# Side-chain swaps in a minibinder for the bacillibactin transport regulator

The target is the bacillibactin transport regulator: MPTNALTVDPRTSRFQLTDIDGATSSEVSRLLLGAMTCIERDEASAIDLVRKASSLLGAQGNGNGTGARVASGGLARWQIKRVEAHIEDRISHSISVDELARLANLSTSYFSTAFKVSFGVSPHTYVVRRRVEHAKARMLETNAPLCEIALDCGMADQAHLSRVFRRMTGATPSAWRRHRLLAKPAQASETAETALRTV

The starting minibinder is: SMAKRFKKLFAENPPENIFDMLDMEQFAAQEMSKKEKRELLRFLKLMLRVLKRDEPDAPLVKMAIAMLEDMIKDIEENQ

Predicted structure:
């Protein structure tokens, strides 16, 4: 069984995050850690450290001569399919970026960047979006209480679902369900008329 | 504190590049306290401010800005 070195295989059109000089990457990481350790006590020093890191990033992009190589890679079609299928299958469970990266046979950092290129958002944001869409479907297709829907869609509880749902849709789950059910043209009109007559 | 958490995280999982360091997935896996979220937000917003001022047009800086904006939005929306 051949072992694929995915980080160096040119046939996968792999984005080369390692185009950033390893020494430069290590120095940026050291500067940012230093800034984090002193930001509470000495914000001016933290700013200076972040400026040094920013300068190294700017020089790295210009010094490579090819530009935006870090941003040009994405996931291959087979990686996209495998990741999408796993997210849908595991929507009600905890999903880590580590496990998604393993499905794509990539390091977590490469995966997170490549995922954003291919999907336009971070893996975390994508999973949250899918969970909200699953919640919408269950609210329209079933009479399950919101606390059950929250768990079925991988949220911690009903309060968590409500916060995320409102942030994503602009309405609480209850208000959203009510609006969607009342907005049905033919059958919703007939049902609403019957309910009003019985009141 | 957050700095101590970062030092431990980096010793166990040395970052391969800056984007690895900025990846929120490492922090999400370790459940942050409310205080730690505030500390992280302050640091991310400082980074964002500096990057936008100093080198906003460099390709790697543009990518870092986009990642920082997503991270900040995600943390603020999940409070």

All structures and outcomes here come from computed predictions of the interface, not from measurements.

## The helices along the binding face

What does Asp54Met + Leu60Asn do in the binder's third and fourth helices? The pair scores below the starting design, which remains the parent sequence, the one each new trial is built on. Binder Asp54 forms a salt bridge with target Arg51, while Leu60 rests against target Ile20, Gln60 and Gly61. The variant cannot be placed reliably on the target. Losing either the charge pair or the nonpolar contact could be responsible.

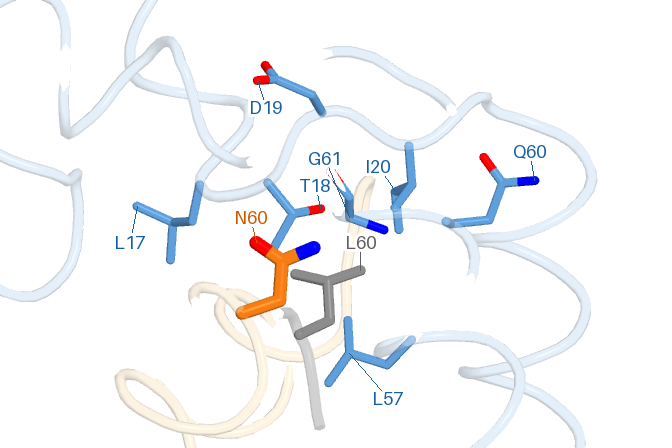
Leu60Asn near target Ile20, Leu57, Gln60 and Gly61, with the old side chain in gray, the new one in orange and target residues in blue. Here and below, any dashes link polar atoms that lie close in one sampled model; the text follows the consensus of the predictions, so the two can differ.

How does Lys7Val fare in the first helix? It scores above the parent sequence and is carried forward. Both side chains touch target Leu33, although the binder settles differently after the swap. A small nonpolar valine plausibly suits that leucine better than a flexible, charged lysine.

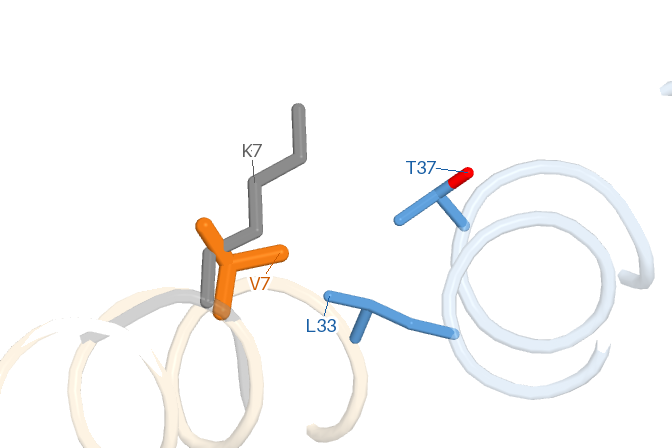
Lys7Val beside target Leu33 and Thr37, with the old binder overlaid on the new pose.

What follows from Glu39Ile in the third helix? This variant is expected to be a much weaker binder. Binder Glu39 lies against target Glu40, so removing one of two neighboring negative charges might seem helpful, yet the isoleucine version has no dependable modelled pose. The contacts do not explain the loss.

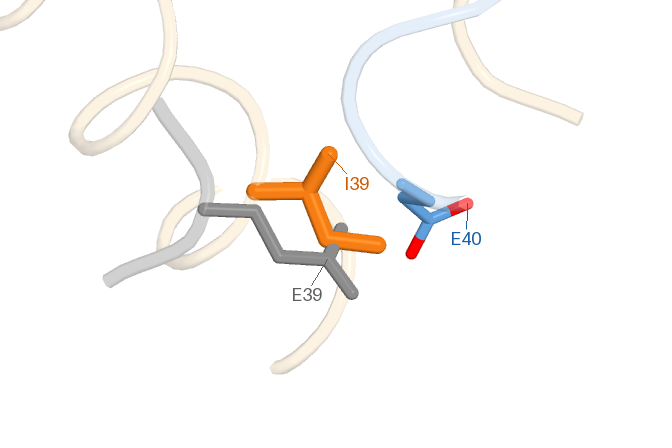
Glu39Ile next to target Glu40.

What about Phe43Asn + Val61Asn, in the third and fourth helices? Together they score far below the parent sequence. Binder Phe43 covers target Leu32, Ala35, Met36 and Ile39, and Val61 meets target Leu57. With both asparagines, the binder's placement becomes uncertain. Polar amides are probably poor partners for these greasy surfaces, though the trial cannot divide the blame.

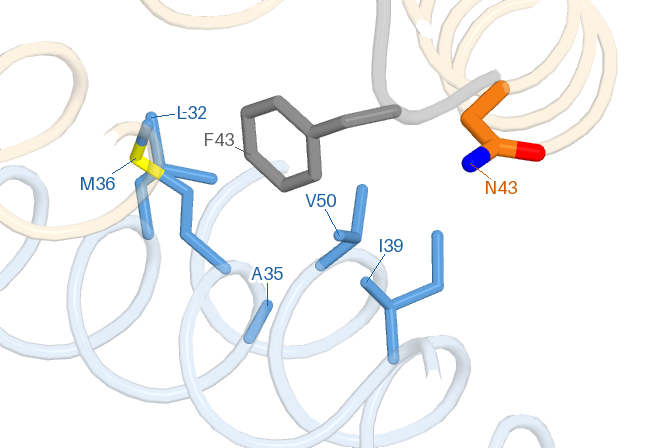
Phe43Asn among target Leu32, Ala35, Met36 and Ile39, with the variant overlaid on the earlier pose.

## The rim of the interface

Does Asp20Lys + Glu77Leu, in the second and fourth helices, make a difference? It does, scoring far below the parent sequence. Neither original residue touches the target consistently, and the variant has no well-defined bound position, so direct contacts offer no explanation. The swaps make the binder more positive, which might matter at longer range.

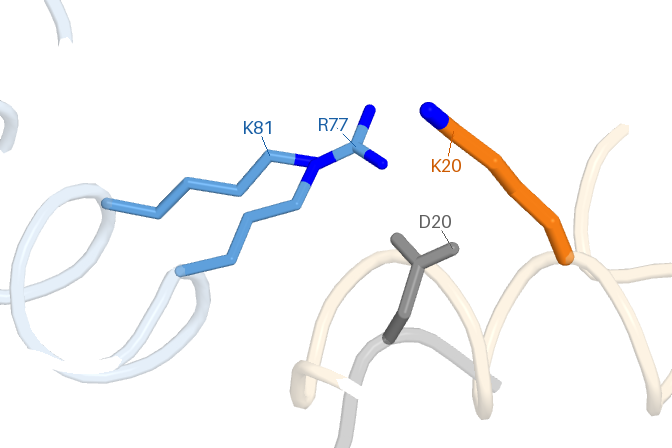
Asp20Lys with target Arg77 and Lys81, the variant superimposed on the earlier pose.

How does the fourth helix take Pro59Glu? The result is expected to be a weaker binder. Binder Pro59 leans on target Ala68, whereas the glutamate finds no lasting partner and the binder moves. The loss may reflect that small nonpolar contact, or the backbone rigidity that proline supplies at the start of a helix.

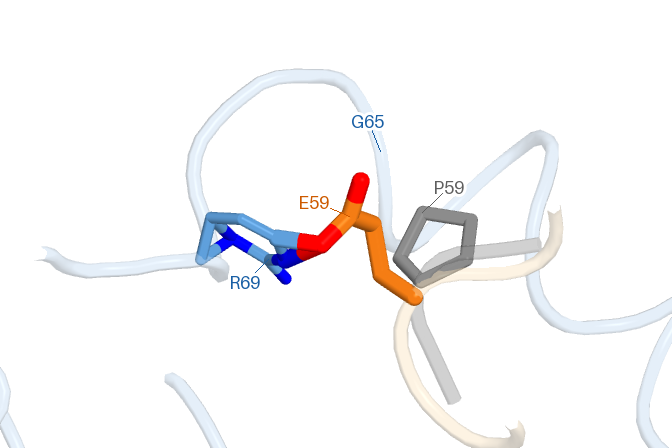
Pro59Glu near target Gly65 and Arg69, with the old binder overlaid on the new pose.

What happens with Glu55Trp, in the loop after the third helix? It scores below the parent sequence. Binder Glu55 only grazes target Ser54 and Gly58, while tryptophan presses against both and adds target Ser55. However, the binder shifts, its Glu16 loses a backbone hydrogen bond to target Ser25, and its Leu60 leaves target Ile20. Accommodating the large ring may cost more than the local contact gains.

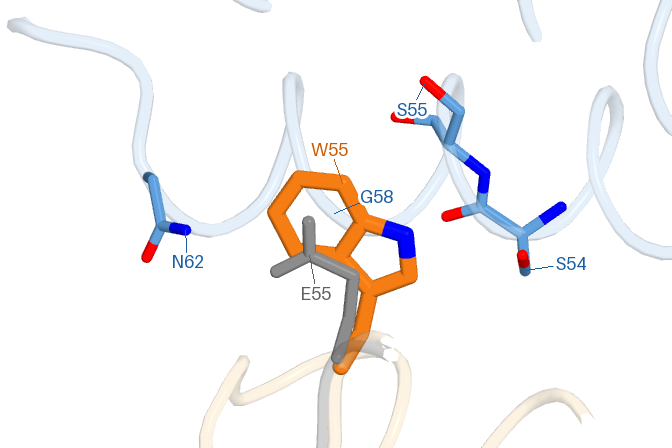
Glu55Trp beside target Ser54, Ser55 and Gly58, with the old binder superimposed on the new pose.

## In and around the nonpolar center

Where does Ile18Tyr, in the second helix, leave the design? It is expected to bind more weakly. Tyrosine meets the same target residues as isoleucine, Val28, Leu32 and Leu57, but the binder's position changes. This aliphatic patch probably suits a compact branched side chain better than a ring tipped with a hydroxyl.

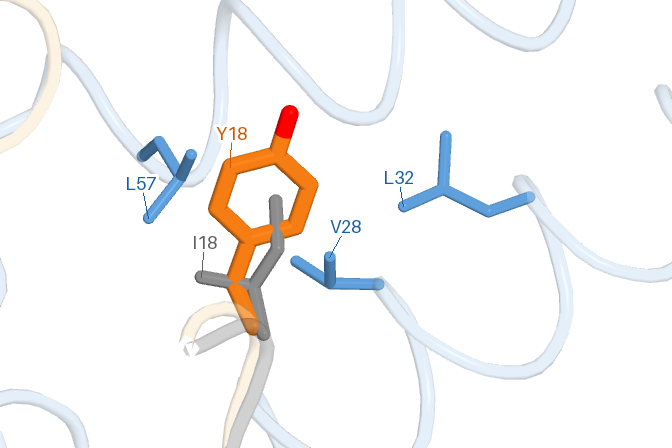
Ile18Tyr against target Val28, Leu32 and Leu57, with the old binder overlaid on the new pose.

And Leu46Arg in the third helix? This swap scores far below the parent sequence. Binder Leu46 nestles among target Ile39, Glu43, Ala46 and Ile47, and with arginine no convincing complex emerges. Although arginine could in principle pair with that glutamate, burying its charge among the nonpolar neighbors is likely too costly.

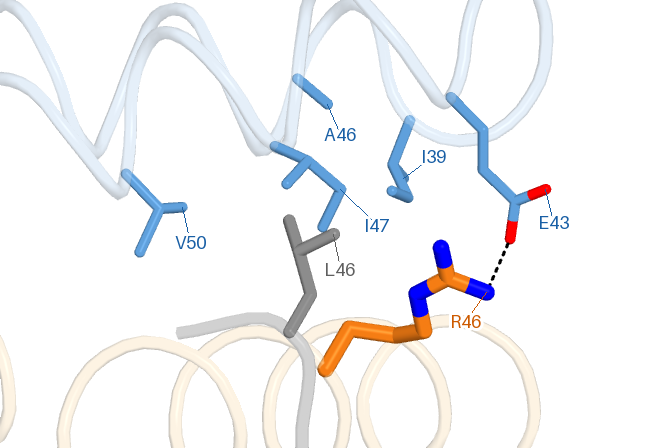
Leu46Arg among target Ile39, Glu43, Ala46, Ile47 and Val50.

What comes of Phe27Glu in the second helix? It is expected to make a much stronger binder, and it joins Lys7Val in the parent sequence. Neither side chain keeps a contact with the target. The binder repositions, bringing its Met21 against target Leu33, while giving up the backbone hydrogen bond from Glu16 to target Ser25 and the contact from Leu60 to target Ile20. The benefit seems indirect, perhaps arising from charge or helix arrangement, and the contacts alone do not account for its size.

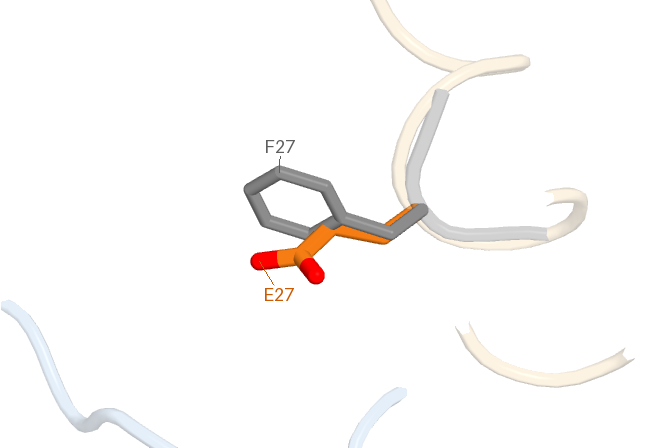
Phe27Glu, with the old binder overlaid on the new pose and no target residue near enough to draw.

Does the neighboring swap Gln26His change anything? It scores about level with the parent sequence and is not kept. Binder Gln26 touches target His124, a contact the histidine does not maintain. Elsewhere, binder Glu25 reaches target Met36 and binder Arg42 gains a salt bridge to target Glu40, so the changes may offset one another.

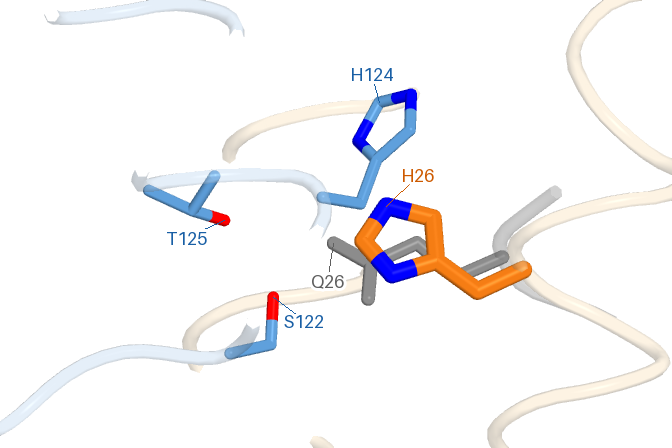
Gln26His near target Ser122, His124 and Thr125.

How does Phe43Ile compare in the third helix? It scores far below the parent sequence. Isoleucine retains the ring's contacts with target Ala35, Met36 and Ile39 but misses Leu32. The pose also changes, with binder Glu25 meeting target Met36 and binder Leu46 trading target Glu43 for Ala46. Being nonpolar is apparently not enough here, and the ring's reach probably matters.

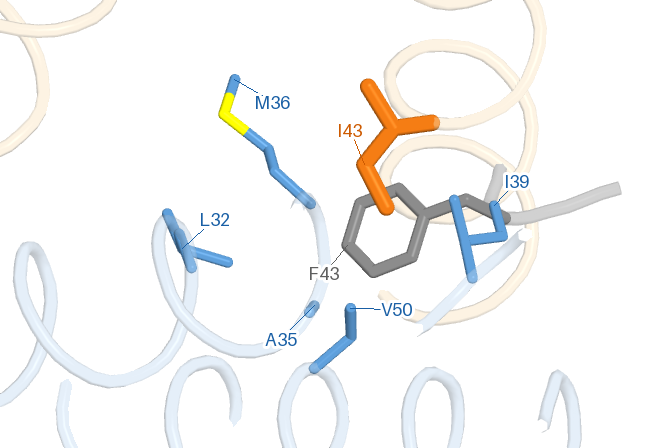
Phe43Ile among target Leu32, Ala35, Met36, Ile39 and Val50.

What is the effect of Val50Leu + Ala58Thr, in the third helix and the following loop? A much weaker binder is expected. The binder's Val50 fits against the target's Val50 and Arg51, and its Ala58 sits on target Gly58. After the swaps, no trustworthy bound arrangement is found. Both add bulk, which suggests crowding, but neither is tested alone.

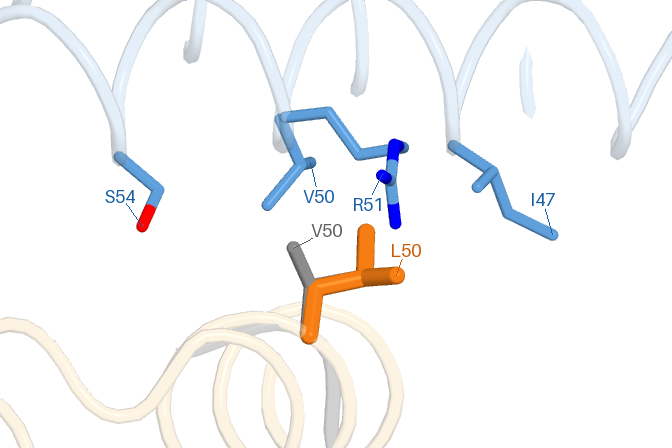
Binder Val50Leu near target Ile47, Val50, Arg51 and Ser54, with the variant overlaid on the earlier pose.

How does the third helix respond to Met47Phe? The variant scores about the same, so the parent sequence keeps methionine. Both side chains contact target Leu32 and Val50. Binder Glu25 gains target Met36, Arg42 gains a salt bridge to target Glu40, Phe43 loses target Ile39, and Leu46 exchanges target Glu43 and Val50 for Ala46. The site seems to accept either large nonpolar residue through small adjustments nearby.

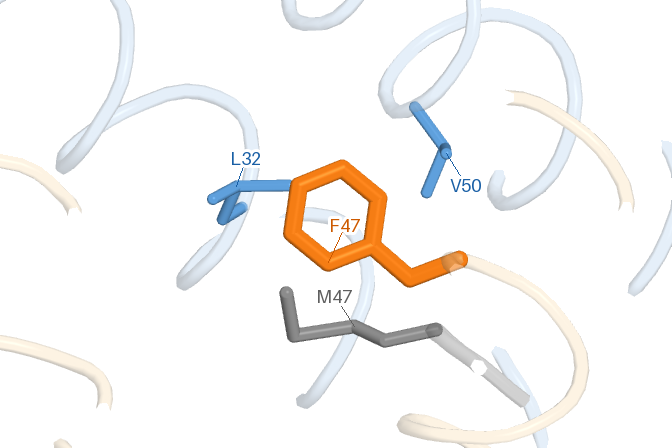
Met47Phe against target Leu32 and Val50.

## The first loop and the far end of the third helix

What does Asn17His do in the loop between the first two helices? It scores far below the parent sequence. Binder Asn17 only brushes target Leu17, Ser25 and Ser29, yet the histidine variant cannot be positioned with any certainty. Such light contacts explain little, though asparagine may help shape the turn into the second helix.

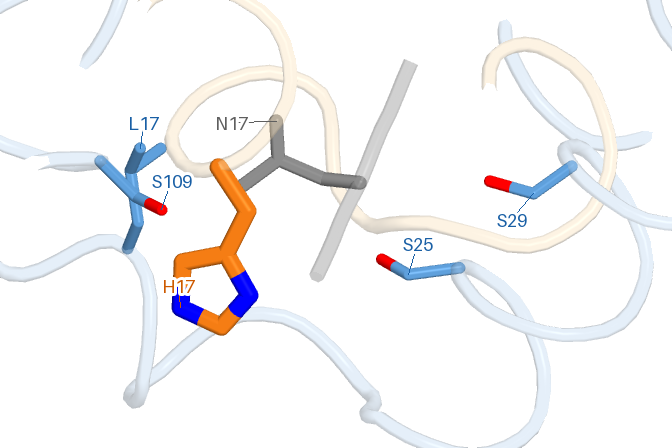
Asn17His near target Leu17, Ser25 and Ser29, with the variant superimposed on the earlier pose.

How does Glu16Tyr + Leu51Phe fare, in that loop and the third helix? The pair scores above the parent sequence, and both swaps are kept. Binder Tyr16, like the glutamate, only skims target Ser25. Binder Leu51 touches target Ser54, whereas Phe51 also reaches target Val50 and Leu57. The binder shifts, and its Leu60 regains target Ile20. Broader nonpolar coverage is a plausible reason for the gain, but the trial isolates neither swap.

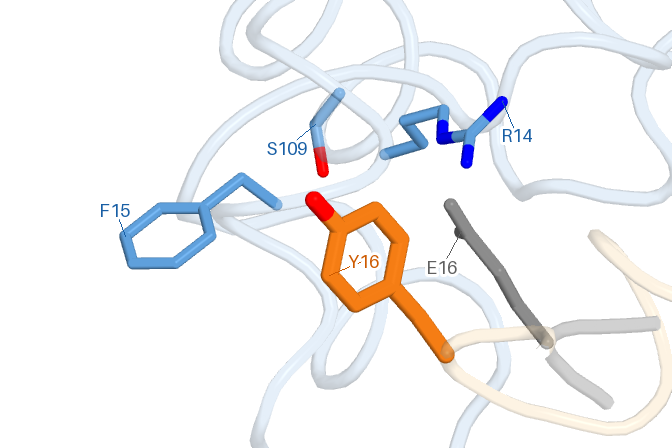
Glu16Tyr near target Arg14, Phe15 and Ser109.

## The interface as a whole

The best design carries Lys7Val + Glu16Tyr + Phe27Glu + Leu51Phe and scores far above the start: SMAKRFVKLFAENPPYNIFDMLDMEQEAAQEMSKKEKRELLRFLKLMLRVFKRDEPDAPLVKMAIAMLEDMIKDIEENQ

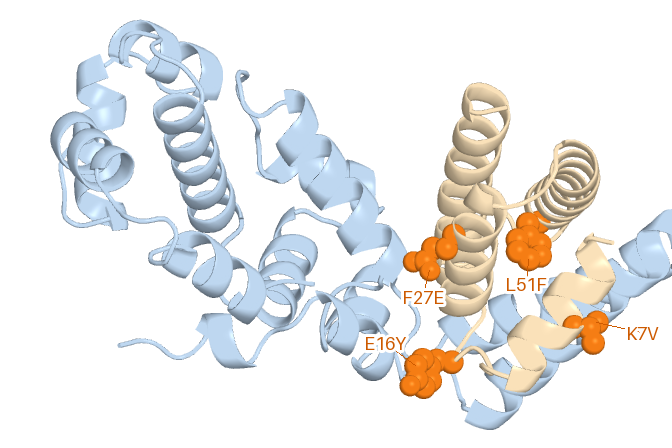
The final complex, with the target in pale blue, the binder in pale orange and the side chains that differ from the start as orange spheres.

What does this target want from a binder? The predictions favor a closely fitted nonpolar center. Binder Phe43 spans target Leu32, Ala35, Met36 and Ile39, with Leu46 beside it and methionine or phenylalanine at position 47. Compact Ile18 covers target Val28, Leu32 and Leu57, and Val7 meets target Leu33. Around this center, the best model pairs binder Arg42 with target Glu40 and Glu43, Arg49 with target Glu43, and Asp54 with target Arg51. The predictions also favor binder Tyr16 and Phe51 as a pair, along with Asn17, Glu27 and Glu39 for reasons the contacts leave unclear.

They disfavor arginine at binder position 46, a shorter isoleucine at 43, tyrosine at 18, tryptophan at 55 and glutamate in place of Pro59. The paired trials add less specific warnings against making the nonpolar contacts polar, enlarging positions 50 and 58 together, and removing the acidic side chains at 20 and 77 together.